# Nanobody substitutions against a Desulfosporinus phage ABA sandwich domain protein

This site asked a binder to handle two kinds of chemistry at once: acidic loops, whose carboxylates are costly to bury without partners, and hydrophobic side chains on neighbouring helices and strands. The target was a phage ABA sandwich domain-containing protein from Desulfosporinus.

Target sequence: MKQRISTDQIQQLTAQQRDKLKEWWMPSFGDLFVFEDYCDENLFDTEDEININFFNAKIKPFSLPLLSVGQCLSLLAPYNPKLSFESNGLWHLEIQVKNDQKIYMEKDPIDVLFQAVKLVIS

Starting nanobody (VHH): QVQLVESGGGLVQPRGSLRLSCAASGFTLRTYFVSWYRQAPGKEREMVSTIYVRRDITNYSDSVKGRFTISRDNAKNTVYLHMNSLKPEDTAVYYCNAHRVVRLPWGQGTQVTVSS

Computed backbone of the complex, before any changes:
């Protein structure tokens, strides 16, 4: 079971979506990220204010977070996410975007969350 | 075998200079963050300087900013710490370490002693 958005999924994002994702992301200890020009995974592993300020000023502008399940849900919180595993063997996600209900279904929870994230950061 | 080896330490006079080397074998540093740390007796290990090798993006602790310069030599698969204007407070064992997701094991370090 996948725990985070993959580098392949990150590569699907448009420039506008990437900017919105960077703007939302507040790097914290344990976050994974990739550089936009080289998709090797990296760990954000500091709680020190000086290193956090360096990262935000010098590294974050070239970086995208590999969102965890929890981070995806936090990003989706304004859209009233309802995530469930159904008897058909699929994960279901319902979100509300304006007055419309959007429904996604996938075998992995991160994949269903990524489809919704991709919509709301458009 | 994946390994980082620190070298270049020694005894120097105050206001002197040294160049430390962090040489990698068994892997390529280019896509890593490489950091220099130091540990004086009875103190916790502290960050001195960091480089993201691929983009040559550098950071320094406040205590060394303006005096130390971190640099890379991709052809030699090595990162350097150029230390100038050394002070007795810089006396420590200096370690380099590299990471992306998982930190590599700490090496033996290299001793730097600045005599008063």
């Amino acid at each position: 079971m996948k725990q985070r958005i993959s580098t392949d999924q990150i590569q699907q994002l448009t420039a506008q979506q990437r900017d919105k994702l960077k703007e939302w992301w507040m790097p914290s200890f344990g976050d994974l990220f990739v550089f936009e020009d080289y998709c090797d995974e990296n760990l954000f592993d500091t709680e020190d204010e000086i290193n956090i300020n360096f990262f935000n000023a010098k590294i974050k502008p070239f970086s995208l977070p590999l969102l965890s399940v929890g981070q995806c849900l936090s990003l989706l919180a304004p859209y009233n996410p309802k995530l469930s595993f159904e008897s058909n063997g699929l994960w279901h996600l319902e979100i509300q975007v304006k007055n419309d209900q959007k429904i996604y279904m996938e075998k992995d929870p991160i994949d269903v969350l990524f489809q919704a994230v991709k919509l709301v950061i458009s | 075998q994946v390994q980082l080896v620190e070298s270049g330490g020694g005894l120097v006079q105050p206001r002197g200079s040294l160049r430390l080397s962090c040489a990698a074998s068994g892997f390529t540093l280019r896509t890593y963050f490489v950091s220099w740390y130091r540990q004086a007796p009875g103190k916790e290990r502290e960050m001195v300087s960091t480089i993201y090798v691929r983009r040559d993006i550098t950071n320094y602790s406040d205590s060394v900013k303006g005096r130390f310069t971190i640099s890379r030599d991709n052809a030699k698969n090595t990162v350097y710490l150029h230390m100038n204007s050394l002070k007795p407070e810089d006396t420590a064992v200096y370690y380099c370490n590299a990471h992306r997701v998982v930190r590599l094991p700490w090496g033996q370090g290299t001793q730097v002693t600045v005599s008063s």

All structures and outcomes here were computed, and none was measured at the bench. Residues are numbered sequentially along each chain, not by an antibody scheme. Each variant was built on, and compared with, the best design so far, called the current lead.

## R54P

The R54P variant was predicted to bind more weakly than the starting design. In CDR2, Arg54 had formed a salt bridge and a backbone hydrogen bond with target Asp37 while resting against target Tyr38. Proline can make neither polar contact and restricts the loop, which may be why no reliable pose emerged.

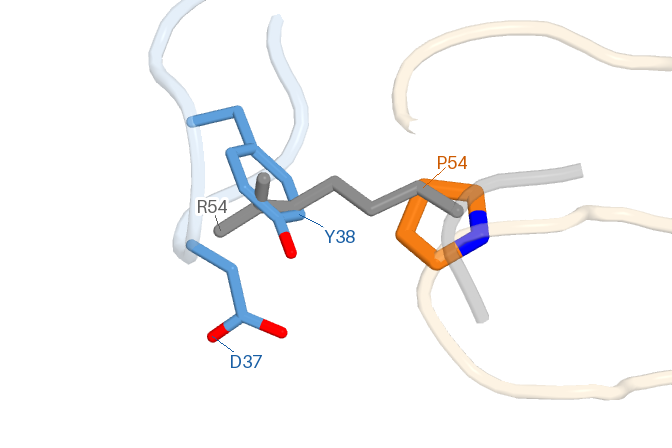
R54P, with the old side chain in gray, the new one in orange, and target Asp37 and Tyr38 in blue. Only one of the repeated predictions is pictured each time, with dashes for its possible hydrogen bonds; the text follows the consensus of the predictions, so the two can differ.

## R100K

Carrying R100K, the nanobody was probably a stronger binder, and it became the current lead. Like arginine, lysine at this CDR3 position lay against target Asp40, formed a salt bridge with it, and shared a backbone hydrogen bond with target Leu43. The unchanged contacts did not explain the gain.

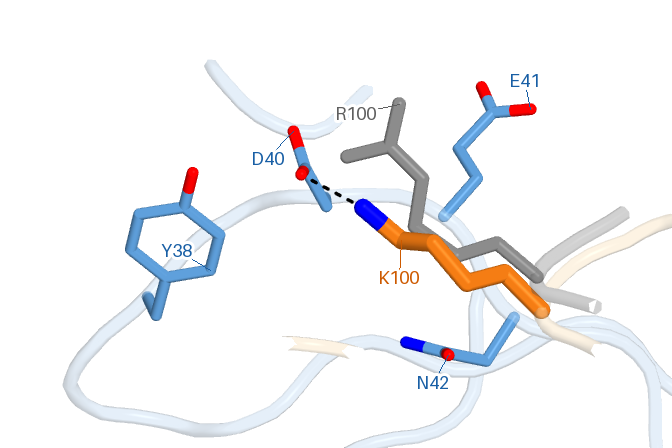
R100K beside target Tyr38, Asp40, Glu41 and Asn42.

## R30D+D56G+K100R

The short version for R30D+D56G+K100R: likely worse binding. Binder positions 30 and 56 had no persistent target contact before or after, while Arg100 kept lysine's contacts and added target Asn42. Elsewhere, binder Phe33 lost target Phe33, and binder Arg54 lost its salt bridge to target Asp37. Undoing R100K plausibly contributed, though the other substitutions were not tested alone.

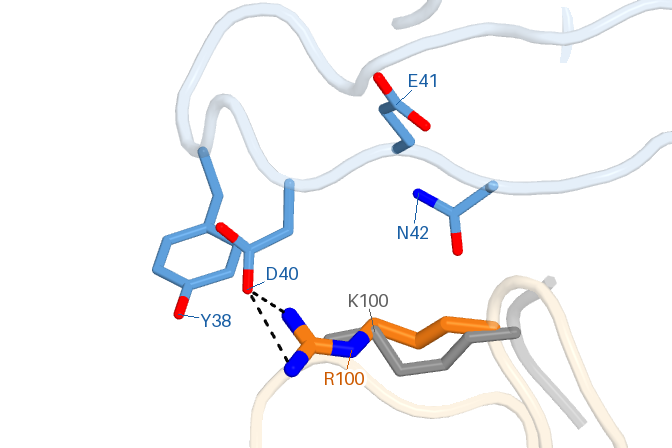
K100R beside target Tyr38, Asp40, Glu41 and Asn42.

## R54S

The R54S variant was dropped, with weaker binding predicted. Arginine had paired with target Asp37 and leaned on target Tyr38, whereas the serine variant could not be placed with confidence. The lost charge pair may have mattered in this background.

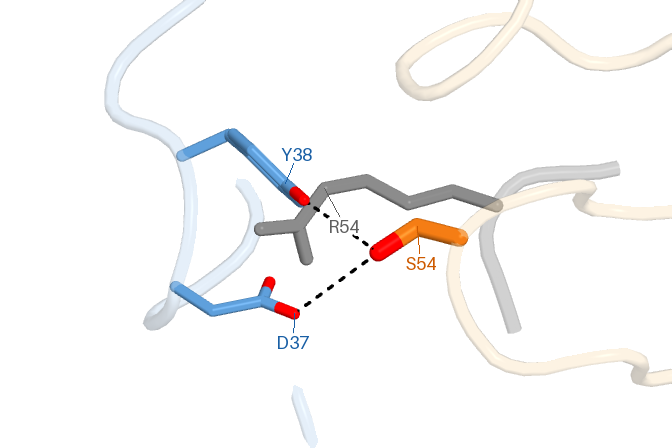
R54S near target Asp37 and Tyr38.

## Y52G

The modelled outcome of Y52G for target engagement was a loss. Binder Tyr52 had packed against target Phe35, and with glycine the pose became uncertain. Removing the ring presumably gave up hydrophobic contact and loosened CDR2.

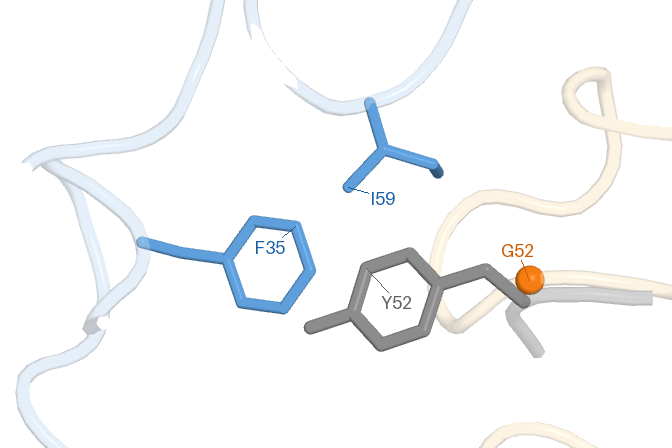
Y52G laid onto the earlier design's pose, with target Phe35 and Ile59.

## N59H

The N59H variant was expected to bind more weakly than the current lead. Binder Asn59 had rested on Phe54 in a target helix. The larger histidine may have fitted poorly, but there was no dependable pose to confirm this.

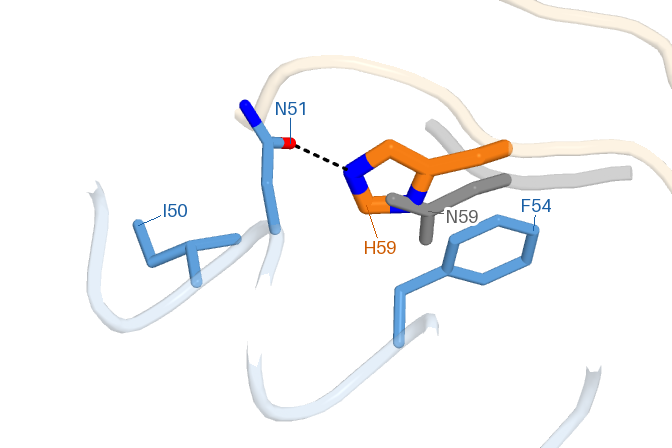
N59H near target Ile50, Asn51 and Phe54.

## R103Y

With R103Y, the nanobody was probably a weaker binder. Arg103 in CDR3 had formed a salt bridge with target Asp45. Neutral tyrosine cannot replace that pairing, a plausible reason for the loss, although its own contacts were unresolved.

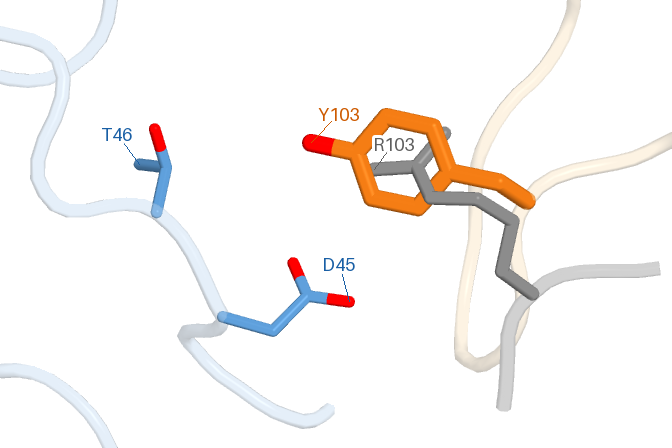
R103Y beside target Asp45 and Thr46.

## F33Y

The verdict on F33Y: likely much worse binding. Binder Phe33, in CDR1, had nestled among target Phe33, Phe35 and Ile59, and the variant had no trustworthy pose. The added hydroxyl may have been hard to accommodate at the tip of a ring in such nonpolar surroundings.

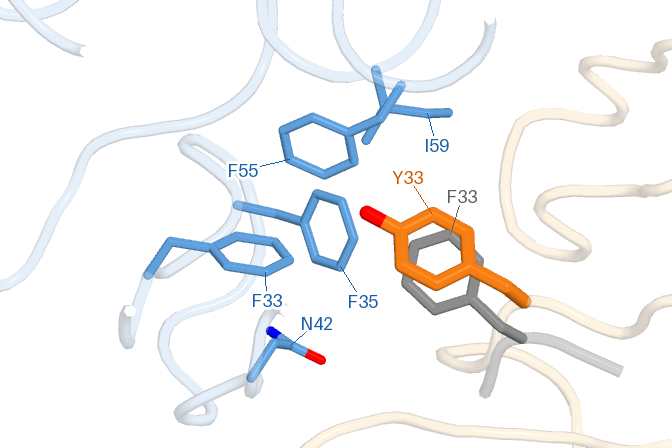
F33Y among target Phe33, Phe35, Asn42, Phe55 and Ile59.

## Y52F+I57Y+V101F

The Y52F+I57Y+V101F variant was discarded, with far weaker computed binding. Binder Tyr52 had contacted target Phe35, binder Ile57 had covered target Phe54, Lys58 and Ile59, and binder Val101 had touched target Glu41. Two new rings may have crowded the interface, but the pose was uncertain and no single substitution could be blamed.

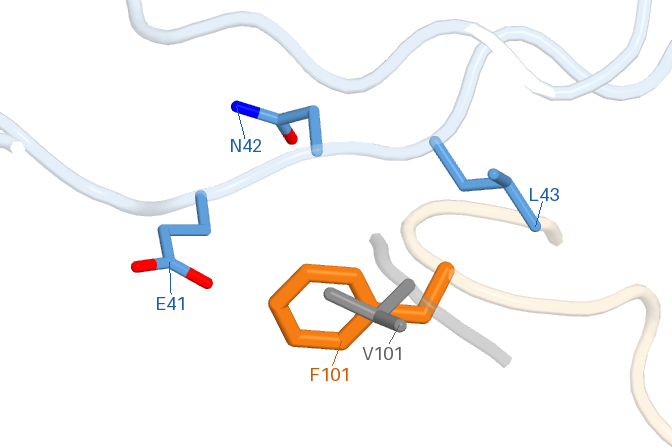
V101F near target Glu41, Asn42 and Leu43.

## K100L

For K100L, the predicted outcome was a large loss of binding. Binder Lys100 had supplied a salt bridge to target Asp40 and a backbone hydrogen bond to target Leu43. The leucine variant found no convincing pose, suggesting that a hydrocarbon was a poor neighbour for that carboxylate.

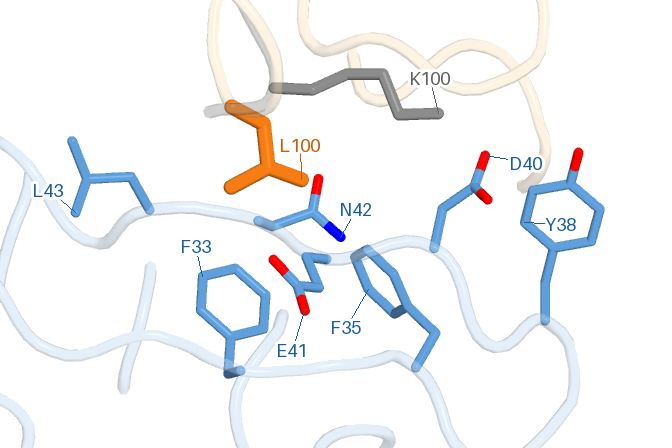
K100L laid onto the earlier design's pose, with target residues including Asp40, Glu41, Asn42 and Leu43.

## H99R

The H99R variant was predicted to bind more strongly and became the current lead, retaining R100K. His99 in CDR3 had only grazed target Leu43 and Asp45. Arginine donated a hydrogen bond to the Leu43 backbone and formed a salt bridge with target Glu49, which binder Thr50 now also touched. Its reach and charge apparently suited this acidic stretch.

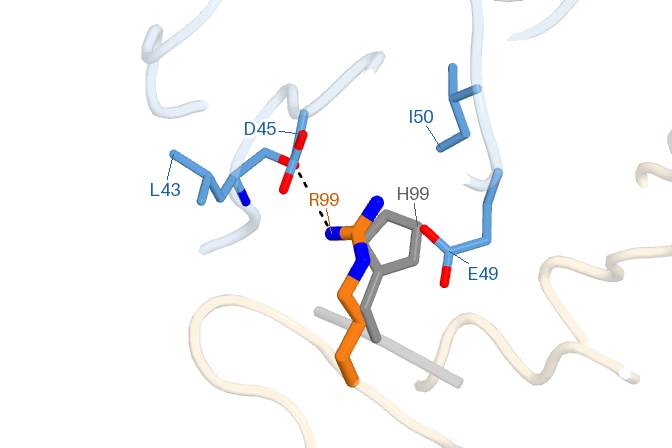
H99R with target Leu43, Asp45, Glu49 and Ile50.

## K100H

Carrying K100H, the nanobody was probably a far weaker binder than the current lead. The salt bridge to target Asp40 and the backbone bond to target Leu43 both disappeared, leaving histidine just brushing target residues 40 to 43. As with leucine, a shorter, largely uncharged side chain seemed inadequate.

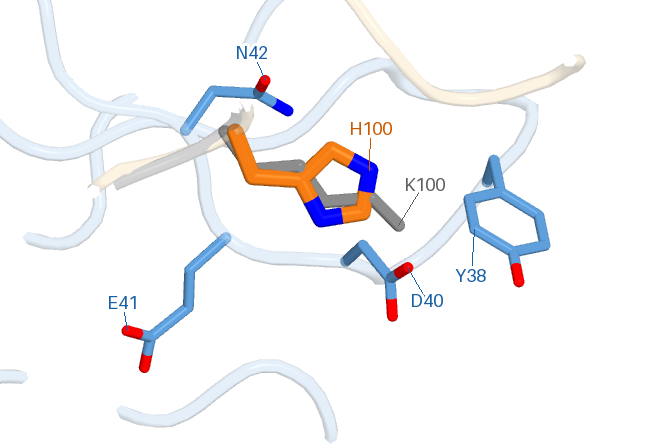
K100H beside target Tyr38, Asp40, Glu41 and Asn42.

## T50R

The short version for T50R: likely worse binding. Binder Thr50 had touched target Glu49, whereas arginine formed salt bridges with target Glu47 and Asp48. Binder Tyr37 switched from target Glu49 to Glu47, binder Asn59 gained a hydrogen bond to target Asn51, and binder Phe33 lost target Ile50. The new charge pairs apparently did not repay the rearrangement.

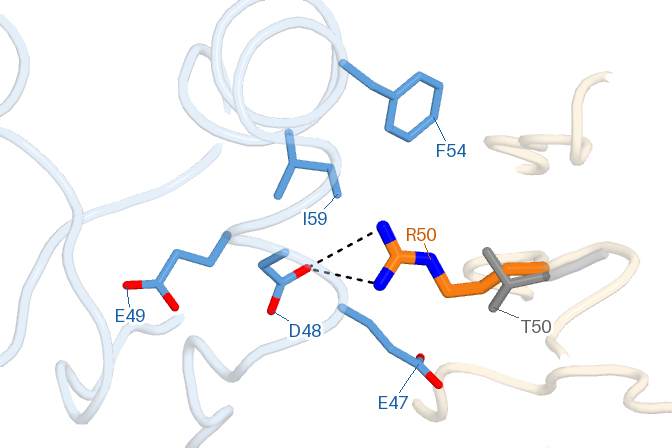
T50R with target Glu47, Asp48, Glu49, Phe54 and Ile59.

## R54S in the H99R background

This time R54S brought no predicted gain or loss, and it was not kept. Serine still touched target Tyr38 but gave up all of arginine's contacts with target Asp37. Binder Ser35 and Tyr37 gained hydrogen bonds to target Glu47, and binder Ile57 reached target Phe62, while binder Tyr37 and Phe33 lost target Glu49 and Ile50, respectively. With Arg99 present, the binder seemed less dependent on target Asp37.

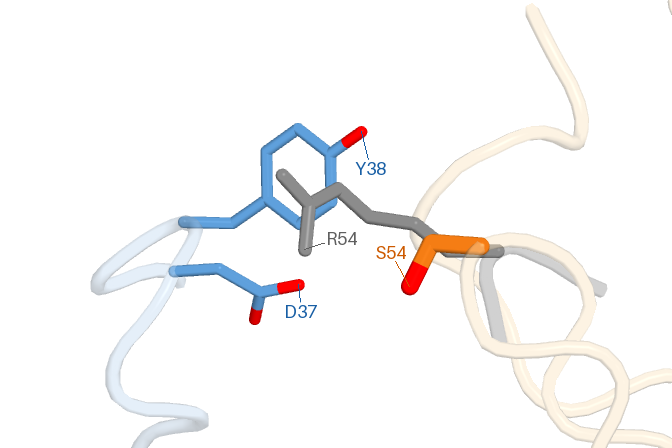
R54S beside target Asp37 and Tyr38.

## S35Q+R55Y+I57R

The computed outcome of S35Q+R55Y+I57R for target engagement was a large loss. Binder Ser35 had touched target Glu49, and binder Arg55 had paired with target Asp37 while lying against target Phe35 and Phe62. Binder Ile57 had covered target Phe54, Lys58 and Ile59, a helical patch that might disfavor arginine's charge. With three substitutions and no reliable pose, the cause remained open.

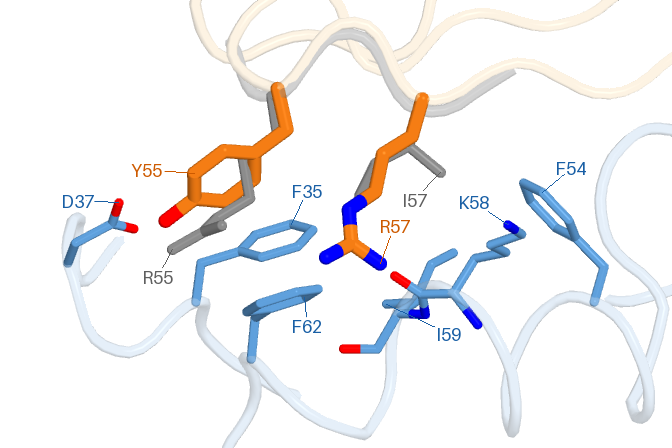
R55Y and I57R laid onto the earlier design's pose, with target Phe35, Asp37, Phe54, Lys58, Ile59 and Phe62.

## F33H+R55Y+K100R

The F33H+R55Y+K100R variant was expected to bind more weakly than the current lead. Binder residue 33 left target Phe33, Phe35, Ile50 and Ile59 and merely skimmed target Asn42, Leu43 and Glu49. Binder Tyr55 kept target Phe35 but lost Asp37 and Phe62, while binder Arg100 preserved lysine's contacts. Binder Tyr52 gained target Ile59, and binder Tyr37 and Thr50 stopped packing against target Glu49. Several of these losses could have contributed.

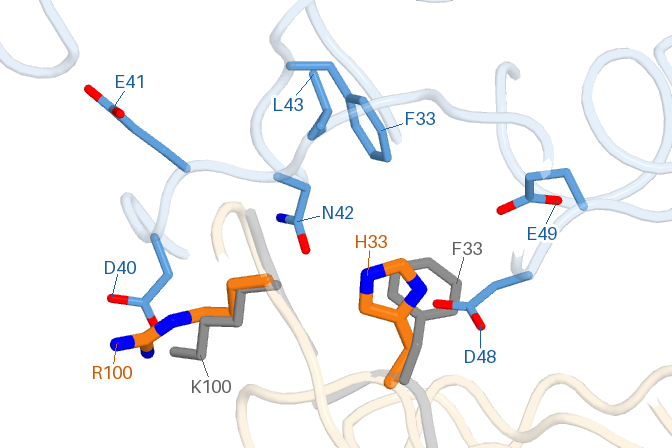
K100R and F33H with target residues including Phe33, Asp40, Asn42, Leu43 and Glu49.

## F33S+T50R+R54S

Carrying F33S+T50R+R54S, the nanobody was probably a far stronger binder, and it became the current lead. The pose shifted. Binder Ser33 gave up phenylalanine's hydrophobic cluster and only grazed target Phe35, while binder residue 54 moved from target Asp37 and Tyr38 onto Phe35.

Where threonine had simply touched target Glu49, binder Arg50 formed a salt bridge with it, and also lay against target Asp48 and hydrogen-bonded to its backbone. Binder Tyr52 replaced Tyr37 as a hydrogen-bond partner of target Glu49, and framework Met47 moved from there to target Ile50. Alone, T50R had been unfavorable and R54S neutral on the same lead, and F33S was never isolated. The smaller side chains may have allowed a pose that suited the arginine, but the gain belonged to the combination.

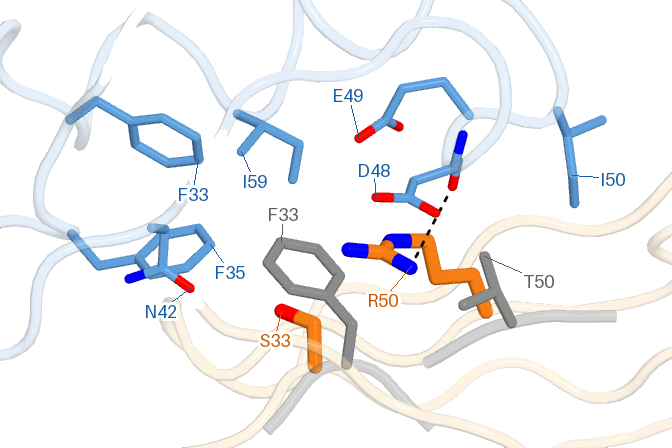
F33S and T50R with target residues including Phe33, Phe35, Asp48, Glu49 and Ile50.

## The resulting design

The best design carried F33S+T50R+R54S+H99R+R100K. It was predicted to bind far better than the start, with a confidently modelled interface.

Final sequence: QVQLVESGGGLVQPRGSLRLSCAASGFTLRTYSVSWYRQAPGKEREMVSRIYVSRDITNYSDSVKGRFTISRDNAKNTVYLHMNSLKPEDTAVYYCNARKVVRLPWGQGTQVTVSS

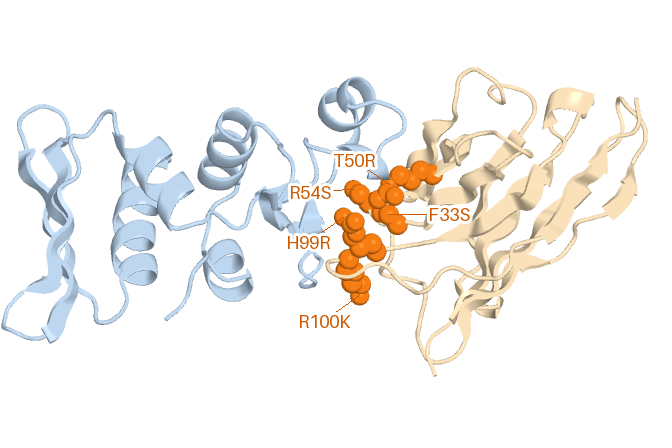
The whole final complex, with the target in pale blue, the binder in pale orange and side chains that differ from the start as orange spheres.

## What this target wanted from a binder

The predictions favored long, positive side chains facing the acidic residues. In the final pose, binder Lys100 paired with target Asp40, Arg99 with target Asp45 and Asp48, and Arg103 with target Asp48. Binder Arg50 paired with target Glu49, but was favored only alongside serines at 33 and 54.

They also favored retaining the binder's aromatic Tyr52, aliphatic Ile57 and compact Asn59, which together covered target Ile50, Phe54, Ile59 and Phe62. Binder Val53 and Ser54 covered target Phe35.

The predictions argued most strongly against leucine or histidine at binder position 100 and tyrosine at 33, along with both combinations that replaced Ile57. They also disfavored glycine at 52, proline at 54, histidine at 59 and tyrosine at 103. Extra salt bridges did not guarantee better predicted binding, and a substitution's value could depend on those around it.